Scientist: The target is UPF0435 protein SAOUHSC_02093 from Staphylococcus aureus: MAMTNEEKVLAIREKLNIVNQGLLDPEKYKNANEEELTDIYDFVQSRERLSPSEVTAIADALGQLRHE

The starting antibody Fv, numbered sequentially along each chain, is: VH: QVQLVQSGAEVKKPGASVKVSCKAFGYTFTGALIHWVRQAPGQGLEWVGWIAHSDIFKNYAQKFQGRVTMTRDTSISTAYMELSRLRSDDTAVYYCARDSVYYENFAIWGQGTMVTVSS VL: DIQMTQSPSSVSASVGDRVTIACRASESVSDFLNWYQQRPGKAPQLLIYAADNLESGVPSRFSGSGSGTDFTLTINSLQPEDFATYYCQQTDDVPLTFGGGTKLEIK

This is the structural model for those sequences.
Amino acid sequence: MAMTNEEKVLAIREKLNIVNQGLLDPEKYKNANEEELTDIYDFVQSRERLSPSEVTAIADALGQLRHE
Amino acid sequence: QVQLVQSGAEVKKPGASVKVSCKAFGYTFTGALIHWVRQAPGQGLEWVGWIAHSDIFKNYAQKFQGRVTMTRDTSISTAYMELSRLRSDDTAVYYCARDSVYYENFAIWGQGTMVTVSS
Amino acid sequence: DIQMTQSPSSVSASVGDRVTIACRASESVSDFLNWYQQRPGKAPQLLIYAADNLESGVPSRFSGSGSGTDFTLTINSLQPEDFATYYCQQTDDVPLTFGGGTKLEIK
């Protein structure tokens, strides 16, 4: 079965080691553009190491995708 | 096996825009960034920015902010860099480069596109 | 912006020599540091990533070391094909800046 938007956000949050769940609340992404979220998810999951600037760019992109 | 093939050389007048393409051949790699790097004649390398698979997931060097636009068309595995309001000091070879997916290293480079800006 | 300073800017050497090129960052970049070789008229090629990891297919006479602000590329037993320009690059923070380059010339 394909991952939901919420499941992808949970995986990103875990990979980025974010403890403040309010920063990446999966429910805010239920209706987000699936293709764009999947692209961010695939990048995050593929990277063995994320630079500080990449983490910032991921957060900015996710900020643009959130709804409600 | 992965190759990046860039569009051909361009001659432009000051004030014009240029759009350089970078087409990927070989395995499709999810998660890779496409970087753009330029090199003026006889000079070193200068990073312009990167774009991921999503148009909202990108970074531009501040120097180019407001003049550069990076886009992609995933249906044809092609990335684009457009630079506007060209000046003579934008004359350079423009390279696209793809990282190795696992690290932010520029493992694969296109052949370069010469952009000449002259009156 | 993180400034990357390479030294020397050029070096003359003979086949068989050992050459060391230094790269200094204006602030710590951890090990987010790459080295590239560029032959005249060609695109750069990756040699070393993450300070000391040799890229696949690169001869073992190349090695990298350092972390934080001070990094070194070493070429042991120079070969004719090693005469090129070498660049370091930090990838810790945007803009992803390169050093000014070191031109390695035949003596």

Colleague: Every structure, gain, loss and neutral result here is a computational estimate rather than a measurement.

Scientist: What does heavy I56K with light D31W/F32W do?

Colleague: Predicted affinity decreases. Heavy Ile56 lies against target Ala61, Gln64 and Leu65, whereas lysine meets Glu36 instead. Light Trp31 touches target Arg49 but loses aspartate's salt bridge, and light Trp32 shifts from Arg49 toward Pro52. Lost packing and lost charge pairing may both contribute.

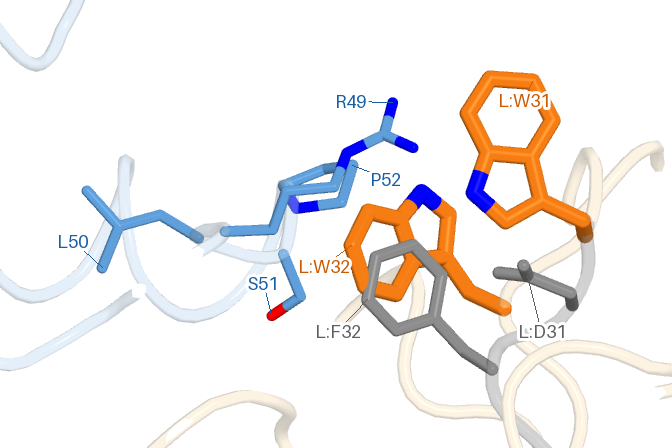
Light D31W/F32W beside target Arg49 to Pro52, with old side chains gray, new ones orange and target residues blue. Each close-up shows one of several predicted models, with close polar atoms joined by dashes; a bond that most other predictions lack is treated as absent in the text.

Scientist: And heavy G31N on the starting design?

Colleague: It is predicted to strengthen binding. Glycine only grazes the target, while asparagine rests against target Asp42, probably filling unused space. This becomes the best design so far.

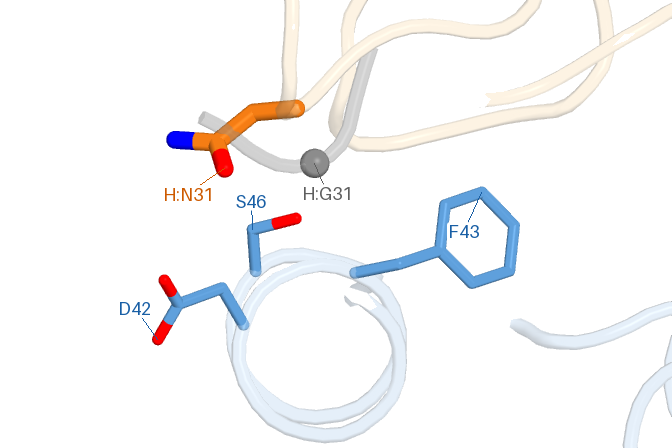
Heavy G31N near target Asp42, Phe43 and Ser46.

Scientist: What if we add heavy L33W/H53A and light F32L?

Colleague: That variant comes out far behind in the prediction. Heavy Trp33 keeps target Phe43 and adds Glu54, while heavy Ala53 keeps Asp39 but loses Ile40. Light Phe32 covers target Arg49 through Pro52, where leucine reaches only Ser51. Backbone hydrogen bonds to target Arg47 and Glu48 also disappear, and no single mutation can be blamed.

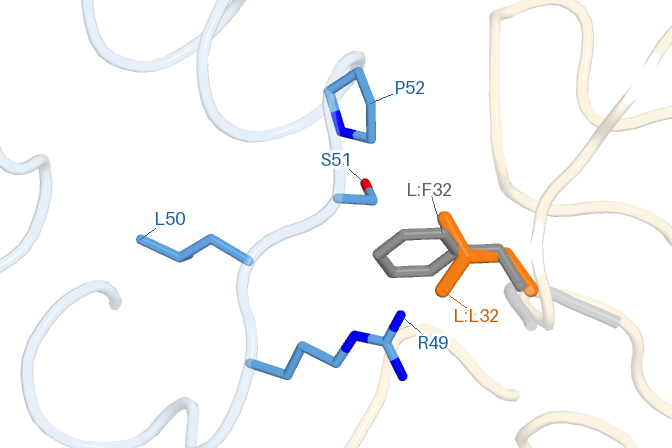
Light F32L beside target Arg49 to Pro52.

Scientist: How about heavy T30H/N31R/E104S?

Colleague: Predicted binding is essentially unchanged, so these aren't kept. Heavy position 30 makes no stable contact either way, and heavy Arg31 only brushes target Asp42. Heavy Ser104 gives up a hydrogen bond to target Ser51 but removes a negative charge near Glu54, so losses and gains may cancel.

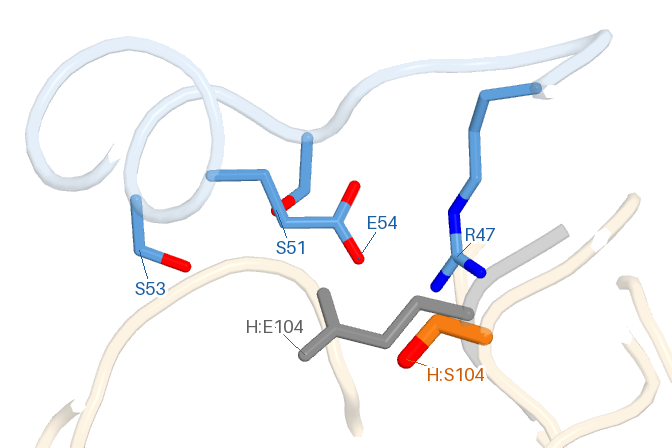
Heavy E104S near target Arg47, Ser51 and Glu54.

Scientist: What happens with heavy H53R/I56L/V101G?

Colleague: Predicted affinity decreases sharply, and the binder shifts position. Heavy Arg53 pairs with target Asp42, leaving histidine's place against Asp39 and Ile40. Heavy Leu56 loses target Gln64 and Leu65, and heavy Gly101 loses the backbone hydrogen bond to Arg47. Glycine may loosen that loop, though its effect isn't isolated.

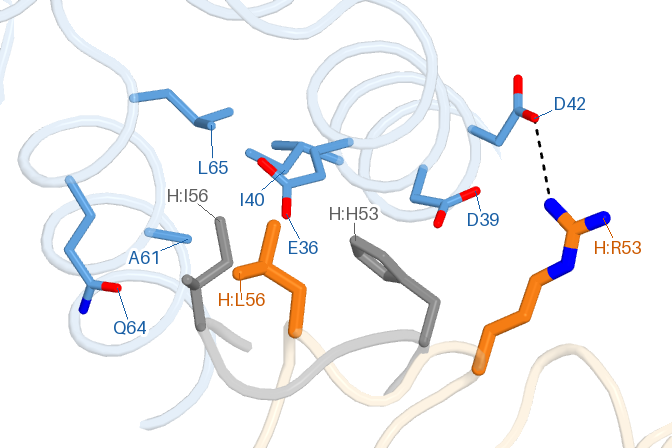
Heavy H53R/I56L with target Asp39, Asp42, Ala61 and Leu65.

Scientist: And heavy I56L/F57M?

Colleague: It comes out about level in the prediction and isn't adopted. Heavy Leu56 retains target Ala61, Gln64 and Leu65. Heavy Met57 keeps target Phe43 and Ile58, trading Ala57 and Ala61 for Ile40. This largely nonpolar surface seems to accept different hydrophobic shapes.

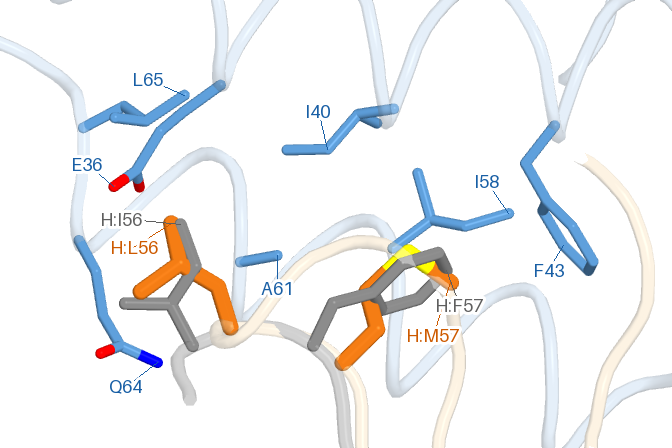
Heavy I56L/F57M against target Ile40, Phe43, Ile58 and Leu65.

Scientist: How does heavy H53P/I56G/Y103E fare?

Colleague: It is expected to reduce affinity greatly. The binder can't be placed reliably, so its new contacts are unknown. Proline and glycine could disturb the loop facing target Asp39 and Ala61. Heavy Tyr103 hydrogen-bonds to target Glu48, which a glutamate might repel.

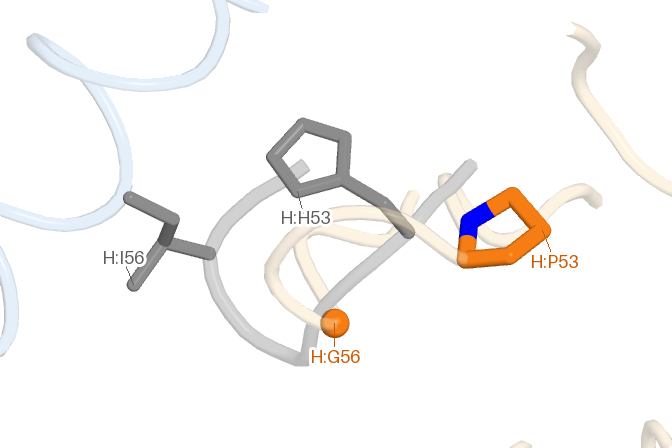
Heavy H53P/I56G, with the old binder overlaid on the new pose.

Scientist: What about heavy H53N/I56S/E104R?

Colleague: Predicted binding is reduced. Heavy Asn53 still meets target Asp39, but heavy Ser56 retains only Gln64. Heavy Arg104 sits against the similarly charged target Arg47, the binder moves, and heavy Asp99 loses its salt bridge to that arginine. Repulsion and lost hydrophobic contact are both plausible causes.

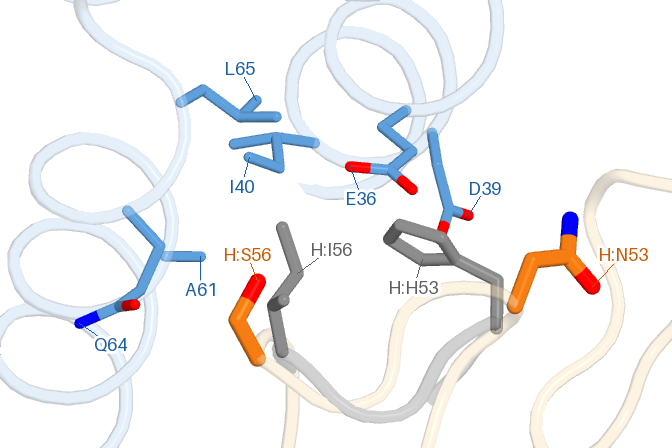
Heavy H53N/I56S near target Asp39, Ala61, Gln64 and Leu65.

Scientist: And heavy I56S with light F32Y/L96H?

Colleague: This is predicted to weaken binding. Heavy Ser56 hydrogen-bonds to target Glu36 but abandons the Ala61 and Leu65 patch. Light Tyr32 adds a hydrogen bond to target Arg49, and light position 96 remains peripheral. The new polar contacts apparently don't repay the lost packing and a lost backbone bond to target Glu48.

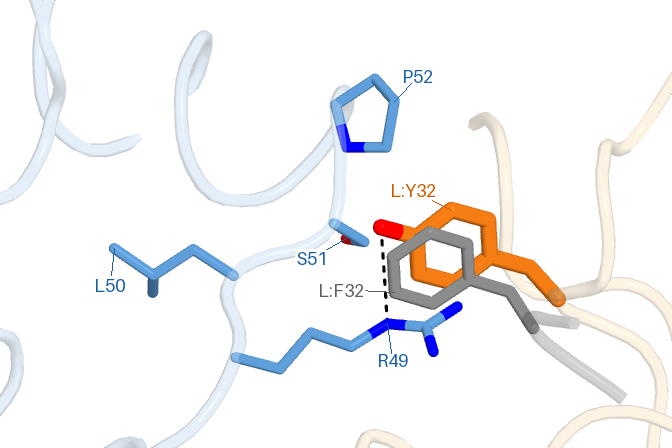
Light F32Y beside target Arg49 to Pro52.

Scientist: What does light S30Q do alone?

Colleague: Predicted affinity hardly moves. Serine skims target Arg49 and glutamine skims Pro52, so neither seems to contribute much. Serine stays.

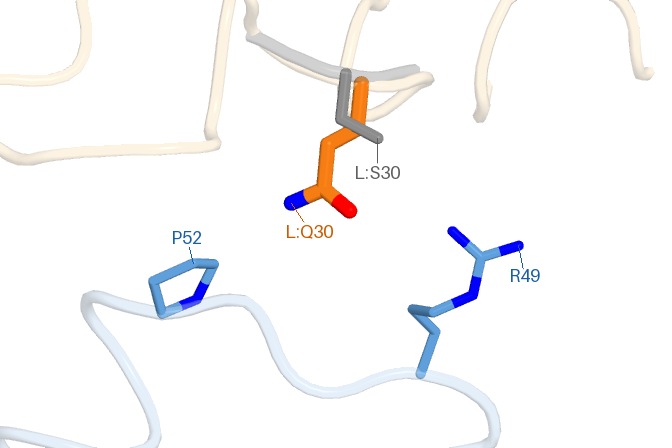
Light S30Q near target Arg49 and Pro52.

Scientist: And heavy F57L?

Colleague: Predicted binding is about the same. Leucine reaches target Phe43, Ala57, Ile58 and Ala61 just as phenylalanine does, suggesting the aromatic ring is dispensable. The best design so far still carries only heavy G31N.

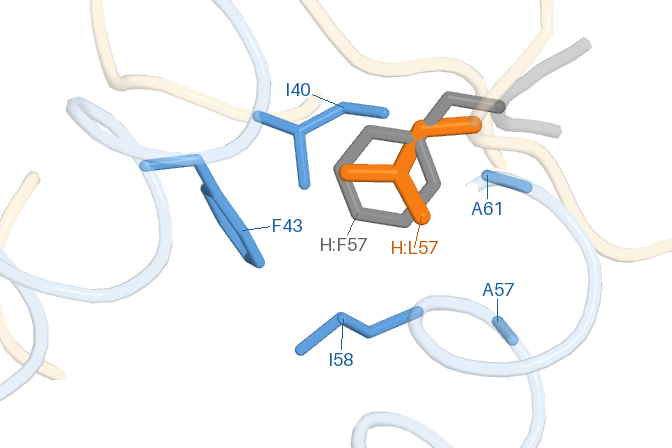
Heavy F57L against target Phe43, Ala57, Ile58 and Ala61.

Scientist: How about heavy Y102K/E104P with light V94S?

Colleague: Predicted affinity increases. Heavy Lys102 preserves the backbone hydrogen bond to target Glu48 and adds a salt bridge to it. Heavy Pro104 loses the bond to target Ser51 but nestles against Arg47 and Glu54 without glutamate's negative charge. Light position 94 scarcely reaches target Ser53 either way. Better charge matching may explain the gain, and all three carry forward together.

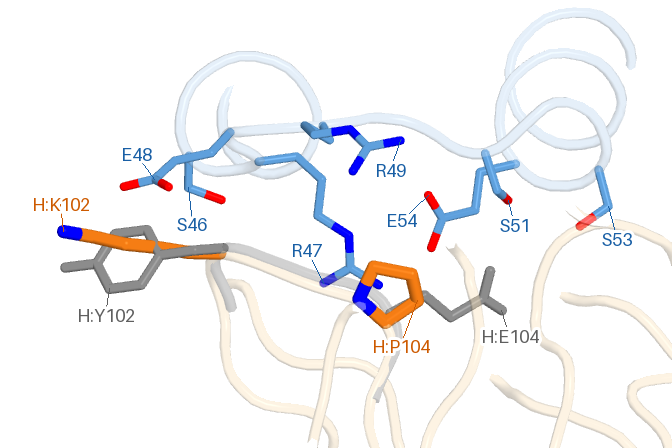
Heavy Y102K/E104P with target Arg47, Glu48, Ser51 and Glu54.

Scientist: What does heavy H53R/F57L do on that background?

Colleague: It comes out ahead in the prediction, and both are kept. Heavy Arg53 replaces histidine's hydrogen bond to target Asp39 with a salt bridge, while heavy Leu57 holds the hydrophobic patch apart from Ile40. Since F57L alone is neutral on the earlier background, arginine is the likelier contributor. Context seems to matter, because it pairs with target Asp42 in the much poorer H53R/I56L/V101G variant.

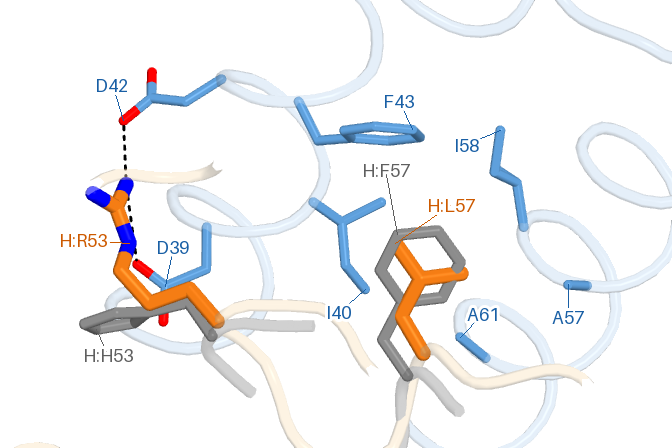
Heavy H53R/F57L with target Asp39, Phe43 and Ile58.

Scientist: And heavy R53P with light S94A?

Colleague: That is expected to reduce affinity. Proline loses the salt bridge and nearly all contact with target Asp39, although heavy Arg72 picks up that partner. Light Ala94 is as marginal as serine, so the heavy mutation is the more probable cause.

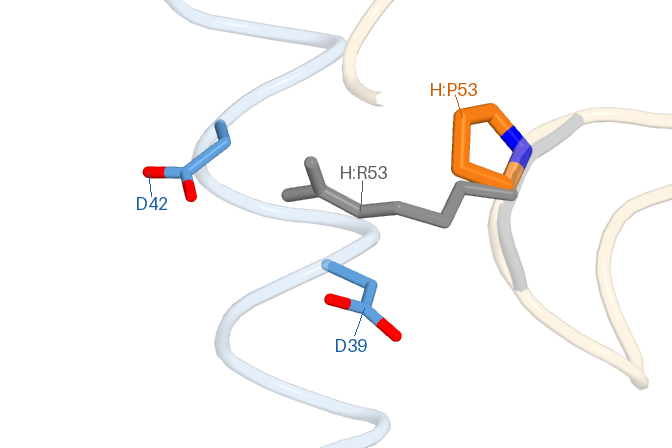
Heavy R53P near target Asp39 and Asp42.

Scientist: What about heavy I56Y?

Colleague: The prediction is roughly a tie, so isoleucine stays. Tyrosine keeps target Ala61, Gln64 and Leu65 and exchanges Ile40 for Glu36. There appears to be room for a ring, but no advantage.

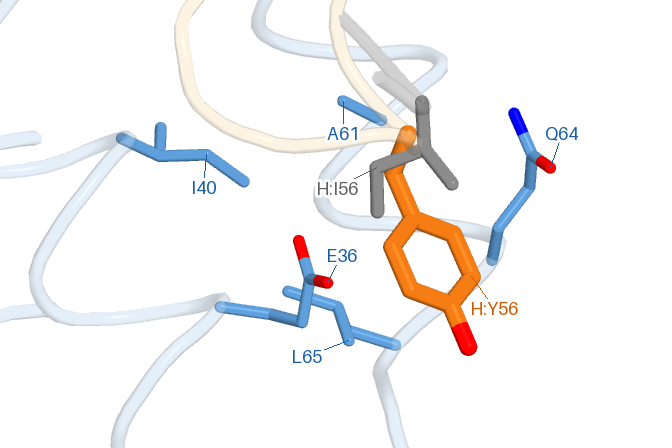
Heavy I56Y against target Glu36, Ala61, Gln64 and Leu65.

Scientist: And heavy D55H?

Colleague: Predicted binding is effectively unchanged, and the mutation isn't kept. Histidine removes a negative charge near target Glu36 and gains a backbone hydrogen bond to it. Losses elsewhere, including heavy Asn31's bond to the target Asp42 backbone, may offset that.

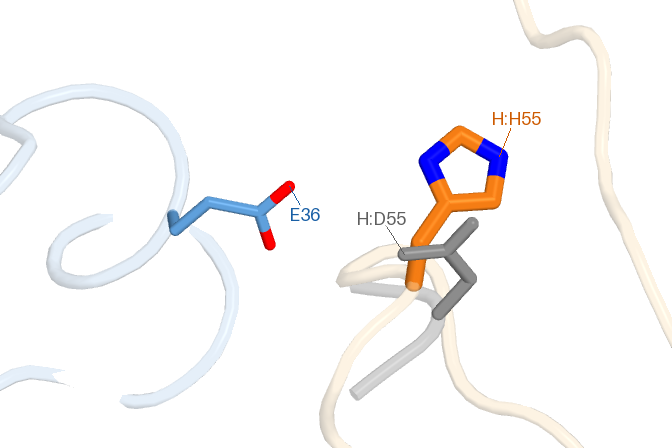
Heavy D55H beside target Glu36.

Scientist: Which design is best overall?

Colleague: The one carrying heavy G31N/H53R/F57L/Y102K/E104P and light V94S. Its predicted binding is greatly improved over the start, and its interface is modelled with confidence: VH: QVQLVQSGAEVKKPGASVKVSCKAFGYTFTNALIHWVRQAPGQGLEWVGWIARSDILKNYAQKFQGRVTMTRDTSISTAYMELSRLRSDDTAVYYCARDSVKYPNFAIWGQGTMVTVSS VL: DIQMTQSPSSVSASVGDRVTIACRASESVSDFLNWYQQRPGKAPQLLIYAADNLESGVPSRFSGSGSGTDFTLTINSLQPEDFATYYCQQTDDSPLTFGGGTKLEIK

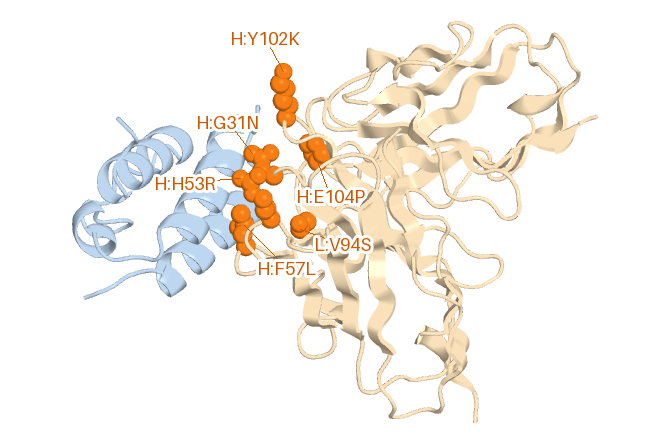
The final complex, with the target pale blue, the binder pale orange and side chains that differ from the start as orange spheres.

Scientist: So what does this target want from a binder?

Colleague: The predictions favor positive side chains at heavy 53 and 102, facing target Asp39 and Glu48, and aspartates at heavy 99 and light 92, facing Arg47 and Arg49. They favor asparagine over glycine at heavy 31, against target Asp42, and an uncharged residue such as proline at heavy 104, near the oppositely charged Arg47 and Glu54.

They also favor sizeable hydrophobic side chains at heavy 56 and 57, covering target Phe43, Ile58, Ala61 and Leu65, with some freedom of shape. The leading designs keep light Phe32 against target Arg49, along with backbone bonds from heavy 101 and 102 to Arg47 and Glu48.

They argue against small or charged residues at heavy 56, proline at heavy 53, glycine at heavy 101 and arginine at heavy 104, though each warning comes from mutations made in combination.